# Designing a Minibinder Against a DUF3568 Family Protein

The target is a DUF3568 family protein from Myxococcia, and the sequence shown may be one domain of it.

Target sequence: MSRPNRPTCAAAPALLVAALGALAPSRAAADAEATFTYEHDIVWSTAVRLLRVDLGYEIAEQDRENGYLLFVIRENGREYRGAVEFVRGSGERGLPVVELRVRVTGQPRSTEETILRRLRTKLRDDYGLPPRPPAAPPPPPEQPPAPETSPPAGAAG

Starting binder, 67 residues: PREGETPEEHERREERRERRMRRMLRAIKAEYARRREAIRRNGLGEDAAAEAQRMFRQAILRMIAAV

Modelled complex:
């Protein structure tokens, strides 16, 4: 019975959620998102090369310290501006995790998703498979033993 | 380029857009730096730092939509 009474019991009240969620709490399809289990510097440099070299986009601004890139797509005499955000995440058991969000103004979401998909392929080609890509729902940290029943919501691999 | 726009007019319009974006970005970065300094000076914790970074990222995305 070693339940410390004081930690976490601050029970972050649902009040915060109510105040913020007055409108659409989840922005359906606002930005394309993906999670990568590689070191931040590897994901960063690979993304820059993908955008600049493979896709031929102009990089307008790089700020690794704050974790964003600004880029421009030039097609058919038009310019479409985009951003990539790099957010360090908390991976299982200390694995490096980087969450990316891509937004390109004036382009369909498939453009954003294609960028992320090509980045995943390039990372795999250059650095091999990640140790364990996260399943759709991440398991809780520091948990009792892995699931005893084996309904594989995330089939292995 | 827009209908009826010469290449020279297009270039000037893009230059104005670029200057506007740089000004917005500089202002966003300055506000973020001030907020980070205030957090450090007042000994606020990681929750405040994460909030400031989230607000900074949201401002960047808003800037992209506005240019």
């Amino acid at each position: 019975m070693s339940r410390p009474n004081r930690p976490t019991c601050a029970a972050a009240p649902a009040l915060l959620v109510a105040a913020l969620g007055a409108l659409a709490p989840s922005r359906a399809a606002a930005d394309a998102e993906a999670t990568f289990t590689y070191e931040h510097d590897i994901v960063w440099s690979t993304a820059v090369r993908l955008l600049r070299v493979d896709l031929g986009y102009e990089i307008a601004e790089q700020d690794r310290e704050n974790g964003y890139l600004l880029f421009v797509i030039r097609e058919n005499g038009r310019e479409y501006r985009g951003a990539v955000e790099f957010v360090r995440g908390s991976g299982e058991r200390g694995l490096p995790v980087v969450e990316l969000r891509v937004r390109v103004t004036g382009q369909p979401r498939s453009t954003e998703e294609t960028i992320l998909r090509r980045l995943r392929t390039k990372l795999r080609d250059d650095y091999g498979l990640p140790p364990r890509p996260p399943a759709a729902p991440p398991p809780p940290p520091e948990q009792p033993p892995a699931p005893e029943t084996s309904p594989p919501a995330g089939a292995a691999g | 380029p827009r209908e009826g726009e010469t290449p020279e007019e297009h270039e000037r319009r893009e230059e104005r857009r670029e200057r506007r974006m740089r000004r917005m970005l500089r202002a966003i970065k300055a506000e973020y730096a001030r907020r980070r300094e205030a957090i450090r000076r007042n000994g606020l914790g990681e929750d405040a730092a994460a909030e400031a970074q989230r607000m900074f990222r949201q401002a960047i995305l808003r800037m992209i939509a506005a240019v």

Every structure and outcome below was computed by a structure prediction model, and none has been tested in the lab.

## Round 1: p.Arg17Thr

In the p.Arg17Thr variant, the predicted bond with the target was about as strong as in the running best, here the starting design. Position 17 is on the binder's first helix, where the arginine only grazed the target's Arg81. The threonine made no lasting contact at all. Little was there to lose, which probably explains the small effect. The starting design stayed in place.

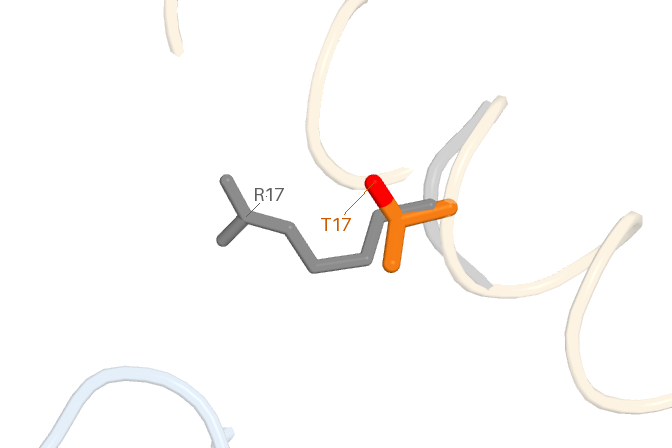
Close-up of p.Arg17Thr, with the old side chain in gray and the new one in orange; no target residue (these would be blue) is close enough to be drawn. The close-ups each come from a single predicted structure, whose polar contacts are dashed; some don't hold up in repeat predictions, and the text doesn't count them.

## Round 2: p.Glu18Arg and p.Gln53Arg

The model suggested that p.Glu18Arg with p.Gln53Arg left affinity for the target far higher than before. On helix 1, Glu18 had a salt bridge with the target's Arg81, and Arg18 made no steady contact. On helix 2, Gln53 had touched nothing consistently, whereas Arg53 formed a salt bridge with Glu85 and hydrogen bonds to the backbone of Asn66 and Gly67. A positive side chain facing an acidic target residue is a likely contributor, but this round could not separate the two changes. Both were carried forward.

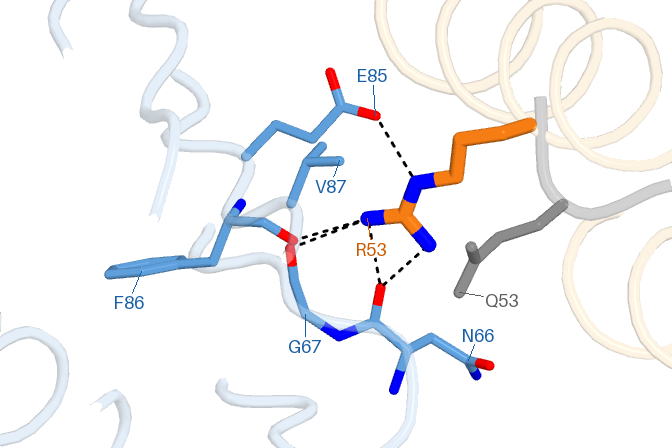
Close-up of p.Gln53Arg, with target residues Asn66, Gly67, Glu85, Phe86 and Val87.

## Round 3: p.Met21Leu

Predicted standing of p.Met21Leu against the running best: far worse. Met21, on helix 1, made only light contact with the target's Ala60 and Arg81. With leucine there, the model could not place the binder with confidence, so there are no new contacts to read. Both side chains are hydrophobic, and the old contacts don't explain so large a drop. Methionine stayed.

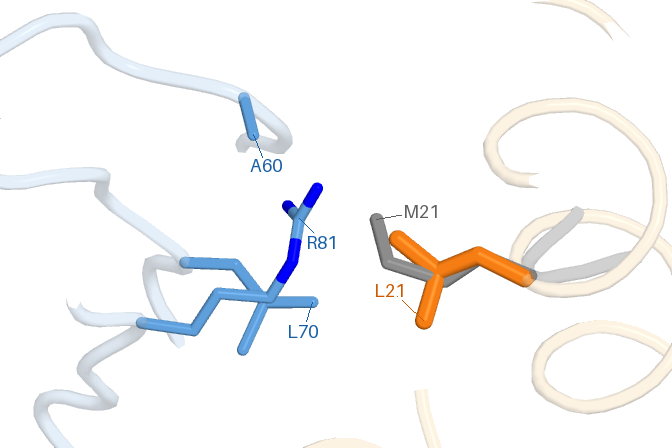
Close-up of p.Met21Leu, laid onto the earlier design's pose, with target residues Ala60, Leu70 and Arg81.

## Round 4: p.Ala65His

In the p.Ala65His variant, the predicted bond with the target was weaker than in the running best. Position 65 lies near the end of helix 2, at the edge of the interface. Alanine brushed the target's Thr105, and so did histidine. The larger, more polar ring gained no firm contact, but nothing in the contacts accounts for the loss. Alanine was kept.

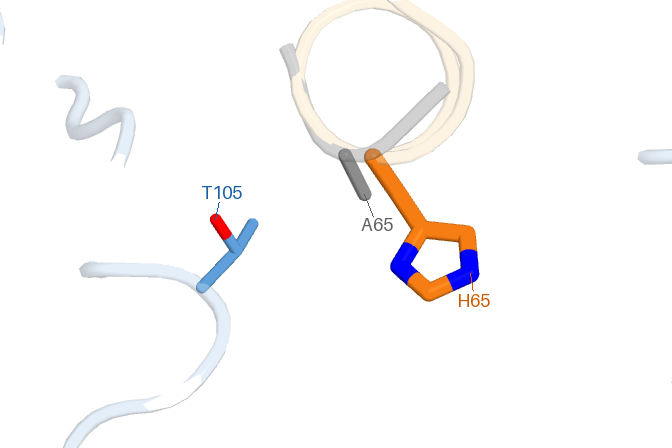
Close-up of p.Ala65His, with target residue Thr105.

## Round 5: p.Phe56His and p.Val67Tyr

The model suggested that p.Phe56His with p.Val67Tyr left affinity for the target lower than before. On helix 2, His56 still packed against the target's Asn66 and Tyr68, as Phe56 had, and added a hydrogen bond to Tyr68. In the loop at the chain's end, Val67 had lightly touched Arg81, while Tyr67 found no steady partner. The whole binder also shifted, and Lys29 lost its salt bridge with the target's Asp63. Which change did the harm is unclear. Neither was kept.

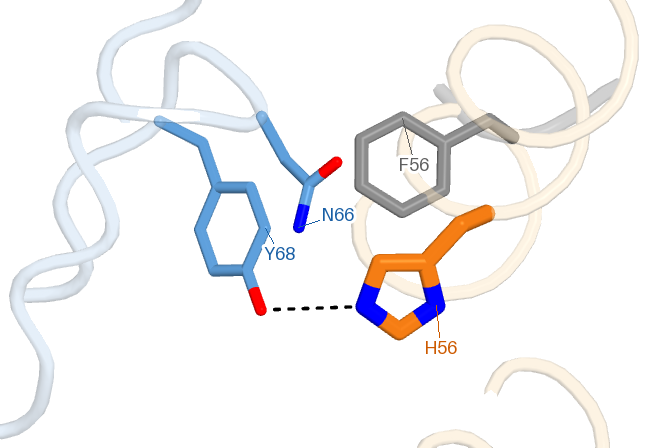
Close-up of p.Phe56His, with target residues Asn66 and Tyr68.

## Round 6: p.Ile60Val

Predicted standing of p.Ile60Val against the running best: far worse. Ile60, on helix 2, packed against the ring of the target's Tyr68. Valine is also hydrophobic but slightly smaller, and with it the model lost confidence in how the two proteins meet. The missing bulk may have left the contact with Tyr68 underfilled. Isoleucine stayed.

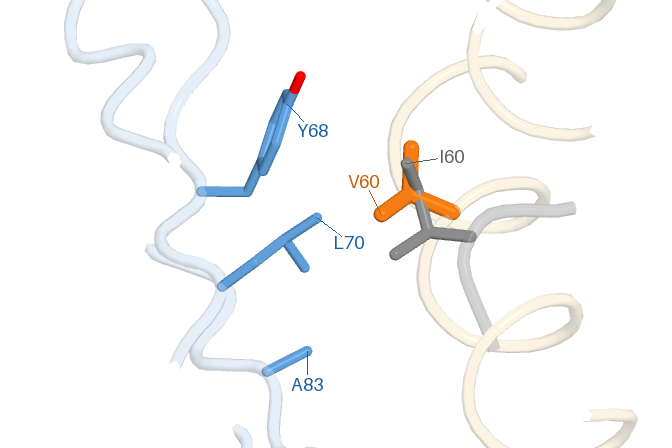
Close-up of p.Ile60Val, with target residues Tyr68, Leu70 and Ala83.

## Round 7: p.Arg17Thr

In the p.Arg17Thr variant, now tried with Arg18 and Arg53 present, the predicted bond with the target was stronger than in the running best. This time Arg17 had a salt bridge with the target's Glu79, but it also sat close to Arg81, another positive charge. Thr17 gave up the salt bridge and only skimmed Arg81. Relief from that repulsion may have outweighed the lost bridge. The threonine was carried forward.

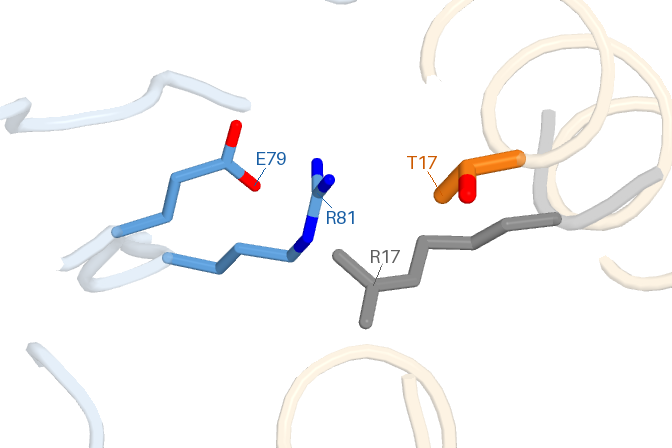
Close-up of p.Arg17Thr in the updated design, with target residues Glu79 and Arg81.

## Round 8: p.Val67Glu

The model suggested that p.Val67Glu left affinity for the target far lower than before. Val67 had packed against the target's Arg81, and Glu67 formed a salt bridge with it, which looks like a fair trade on paper. Elsewhere, though, Glu14 lost its salt bridge with Arg74, and Arg53 lost both its salt bridge with Glu85 and its hydrogen bond to the backbone of Asn66. Those losses may explain the drop, though not why they followed from this change. Valine stayed.

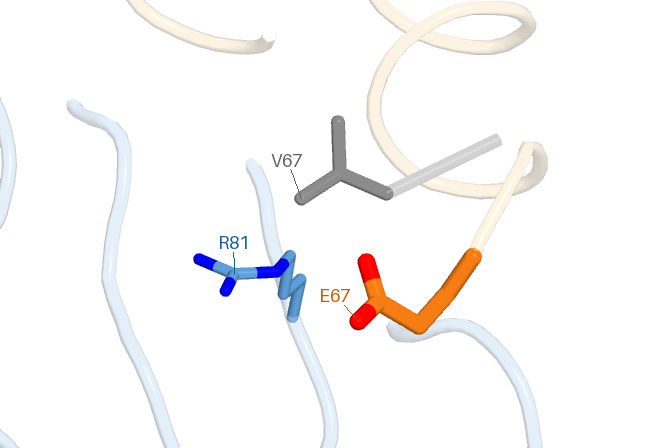
Close-up of p.Val67Glu, with target residue Arg81.

## Round 9: p.Arg53Gln

Predicted standing of p.Arg53Gln against the running best: far worse. This put back the starting design's residue at position 53. Arg53's salt bridge with the target's Glu85 and its hydrogen bonds to the backbone of Asn66 and Gly67 all vanished, and Gln53 made no steady contact. Glutamine is shorter and uncharged, so it probably could not replace them. The result isolates Arg53 as important in this design, while the role of Arg18 remains open. Arginine stayed.

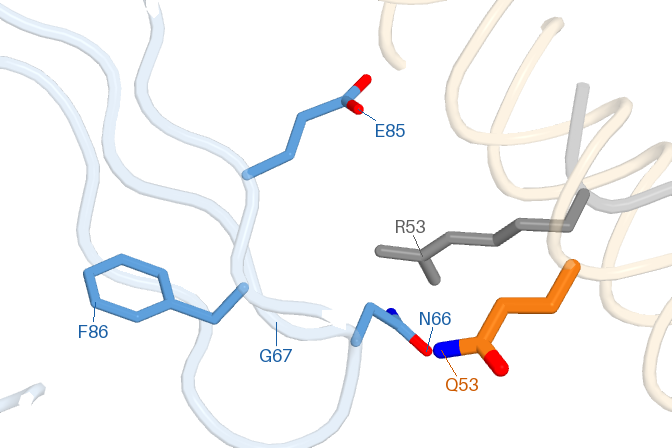
Close-up of p.Arg53Gln, with target residues Asn66, Gly67, Glu85 and Phe86.

## Round 10: p.Arg36Glu and p.Leu61Phe

In the variant with p.Arg36Glu and p.Leu61Phe, the predicted bond with the target was weaker than in the running best. Arg36, on helix 1, had only grazed Asn66, and Glu36 touched nothing steadily. On helix 2, Leu61 had packed against Arg103, while Phe61 spread over Ala83, Val84, Glu85, Arg101 and Arg103. The pose shifted as well, costing Lys29 its salt bridge with Asp63. Extra contact at one position did not make up for the rest, and the two changes can't be judged separately. Neither was kept.

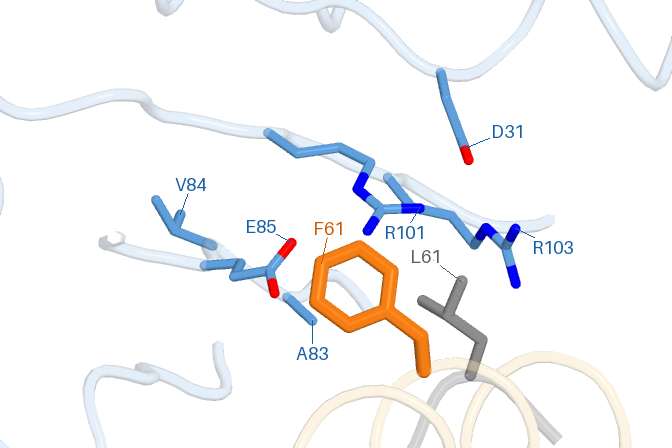
Close-up of p.Leu61Phe, with target residues Asp31, Ala83, Val84, Glu85, Arg101 and Arg103.

## Round 11: p.Arg57Trp

The model suggested that p.Arg57Trp left affinity for the target higher than before. Arg57, on helix 2, had salt bridges with the target's Asp31 and Glu85 but sat near the like-charged Arg101. Trp57 kept a hydrogen bond to Asp31 and packed across Ala83, Val84, Glu85 and Arg101. A broad aromatic side chain, free of the clash in charge, probably suits this mixed surface better. The tryptophan was carried forward.

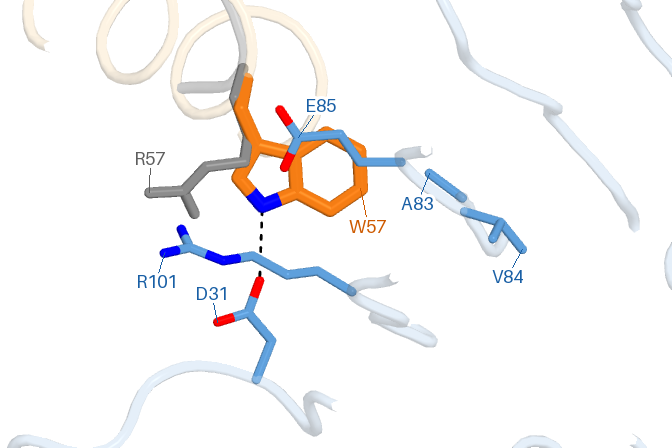
Close-up of p.Arg57Trp, with target residues Asp31, Ala83, Val84, Glu85 and Arg101.

## Round 12: p.Ile60Leu

Predicted standing of p.Ile60Leu against the running best: about level. Leu60 packed against the target's Tyr68 just as Ile60 had. Leucine and isoleucine are the same size, so together with the valine result this hints that bulk matters more here than the exact branching. The running best kept its isoleucine.

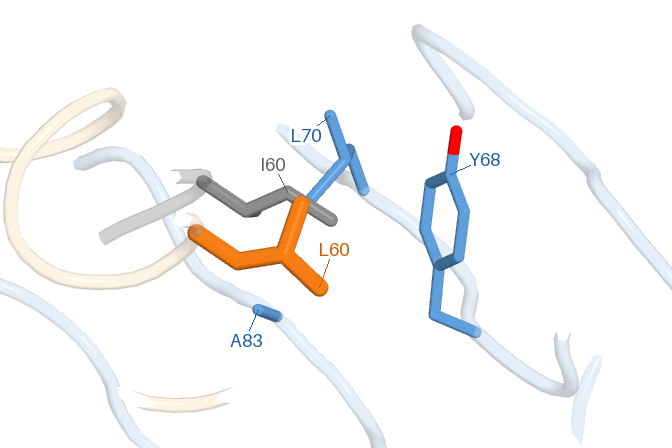
Close-up of p.Ile60Leu, with target residues Tyr68, Leu70 and Ala83.

## Round 13: p.Glu14Gln

In the p.Glu14Gln variant, the predicted bond with the target was about as strong as in the running best. Glu14, on helix 1, had a salt bridge with the target's Arg74 but also sat near Glu79, a like charge. Gln14 dropped the bridge and formed a hydrogen bond to Glu79 instead. One polar contact seems to have stood in for another. Glutamate stayed.

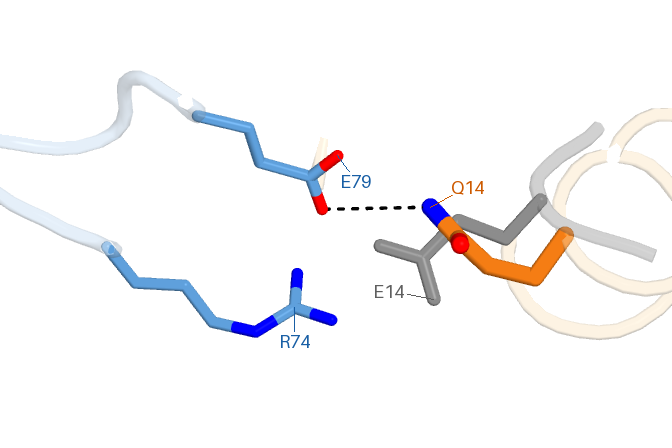
Close-up of p.Glu14Gln, with target residues Arg74 and Glu79.

## Round 14: p.Glu14Ala

The model suggested that p.Glu14Ala left affinity for the target about where it was. Ala14 made no steady contact, so both the salt bridge with Arg74 and the unfavorable closeness to Glu79 were gone. The bridge therefore appears to add little overall. The running best was unchanged.

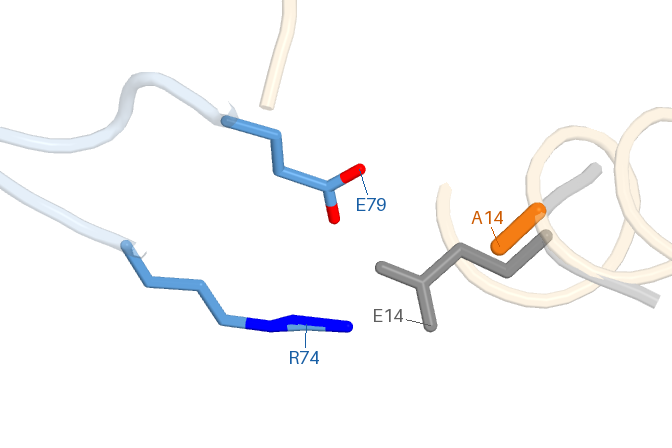
Close-up of p.Glu14Ala, with target residues Arg74 and Glu79.

## Round 15: p.Met21Trp and p.Met63Phe

Predicted standing of p.Met21Trp with p.Met63Phe against the running best: worse. Both methionines had made only light contact, Met21 with the target's Leu70 and Arg81, and Met63 with Leu70. Trp21 packed firmly against the same two residues, and Phe63 against Leu70. Glu14 lost its bridge with Arg74, but that loss had looked harmless before. The contacts don't explain the result, though bulky rings may be costly to fit here. Both methionines stayed.

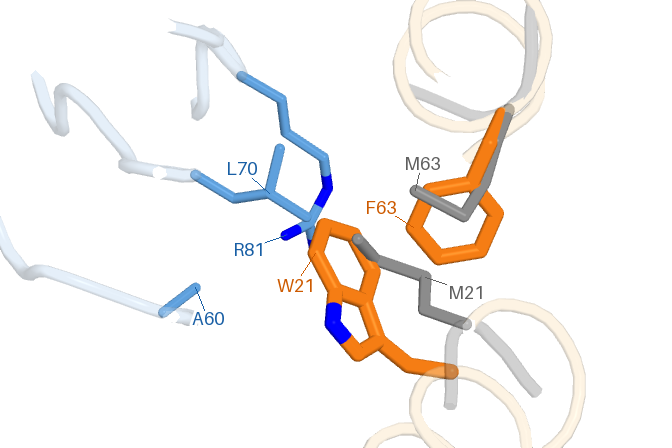
Close-up of p.Met21Trp and p.Met63Phe, with target residues Ala60, Leu70 and Arg81.

## Round 16: p.Glu14Asp

In the p.Glu14Asp variant, the predicted bond with the target was about as strong as in the running best. Aspartate keeps the negative charge on a shorter side chain. It no longer bridged to Arg74, yet remained near Glu79. That again suggests the bridge carries little weight. Glutamate stayed.

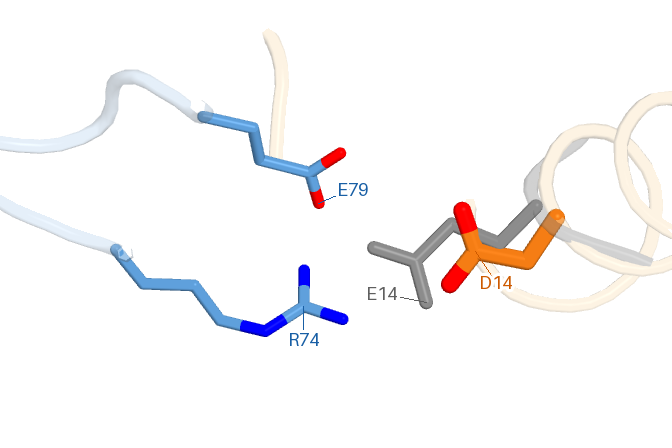
Close-up of p.Glu14Asp, with target residues Arg74 and Glu79.

## Round 17: p.Leu25Ile

The model suggested that p.Leu25Ile left affinity for the target about where it was. Leu25, on helix 1, packed against the target's Glu61 and Tyr68. Ile25 kept the contact with Tyr68 but not Glu61, while the binder's Lys29 gained a salt bridge with Glu61. Two hydrophobic side chains of equal size seem interchangeable here. Leucine stayed.

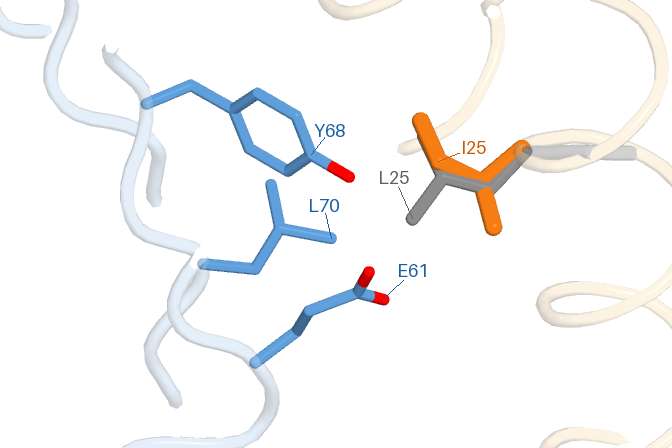
Close-up of p.Leu25Ile, with target residues Glu61, Tyr68 and Leu70.

## Round 18: p.Glu14Met and p.Thr17Ser

Predicted standing of p.Glu14Met with p.Thr17Ser against the running best: worse. Met14 lost the salt bridge with Arg74 and only skimmed Glu79, while Ser17 gained a hydrogen bond to Arg81. Losing the bridge had cost little in earlier rounds, so the contacts leave this drop unexplained, and the two changes can't be separated. Neither was kept.

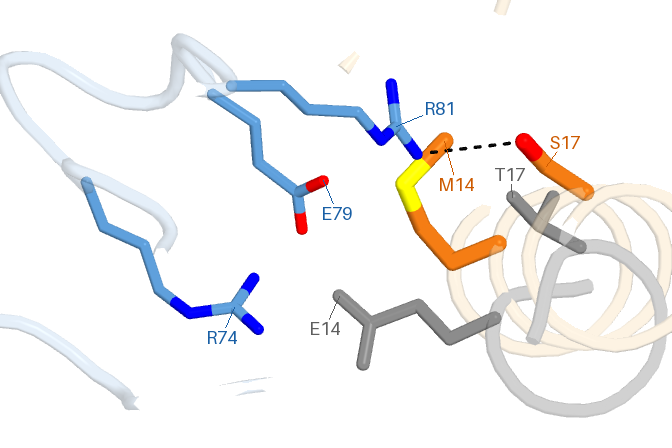
Close-up of p.Glu14Met and p.Thr17Ser, with target residues Arg74, Glu79 and Arg81.

## The final design

The overall best was the design from round 11, carrying p.Arg17Thr, p.Glu18Arg, p.Gln53Arg and p.Arg57Trp. Its predicted affinity was far higher than the starting design's.

Final binder: PREGETPEEHERREERTRRRMRRMLRAIKAEYARRREAIRRNGLGEDAAAEARRMFWQAILRMIAAV

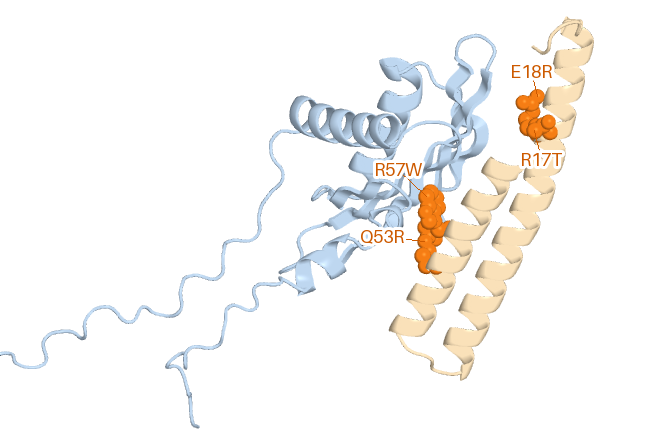
The whole final complex, with the target in pale blue, the binder in pale orange and the side chains that differ from the start as orange spheres.

## What this target wants from a binder

The predictions favor a binder whose second helix does much of the work. Position 53 wants arginine, which reaches the target's Glu85 and the backbone around Asn66 and Gly67; glutamine was far worse. Position 57 favors a broad aromatic, with tryptophan covering Ala83 to Glu85 and Arg101 while still bonding to Asp31. Position 60 needs a hydrophobic side chain the size of isoleucine or leucine to pack against Tyr68, and valine appears too small.

On the first helix, position 25 accepts leucine or isoleucine against Tyr68. Lys29, never varied, pairs with Asp63 and Tyr68 in the final model. Position 21 favors methionine, for reasons the contacts don't reveal. Position 14 is forgiving, since glutamate, glutamine, alanine and aspartate came out about level.

The predictions also advise against crowding positive charge near Arg81: threonine beat arginine at position 17 once Arg18 and Arg53 were in place. An opposite charge is no sure remedy, because glutamate at position 67 bridged to Arg81 and still fared far worse than valine. Histidine at 65 is best avoided too. Doubt remains over Arg18, and over the changes at 36, 56, 61 and 63, which were tried only in pairs. The broader lesson is that a new contact counts for little if the rest of the interface pays for it.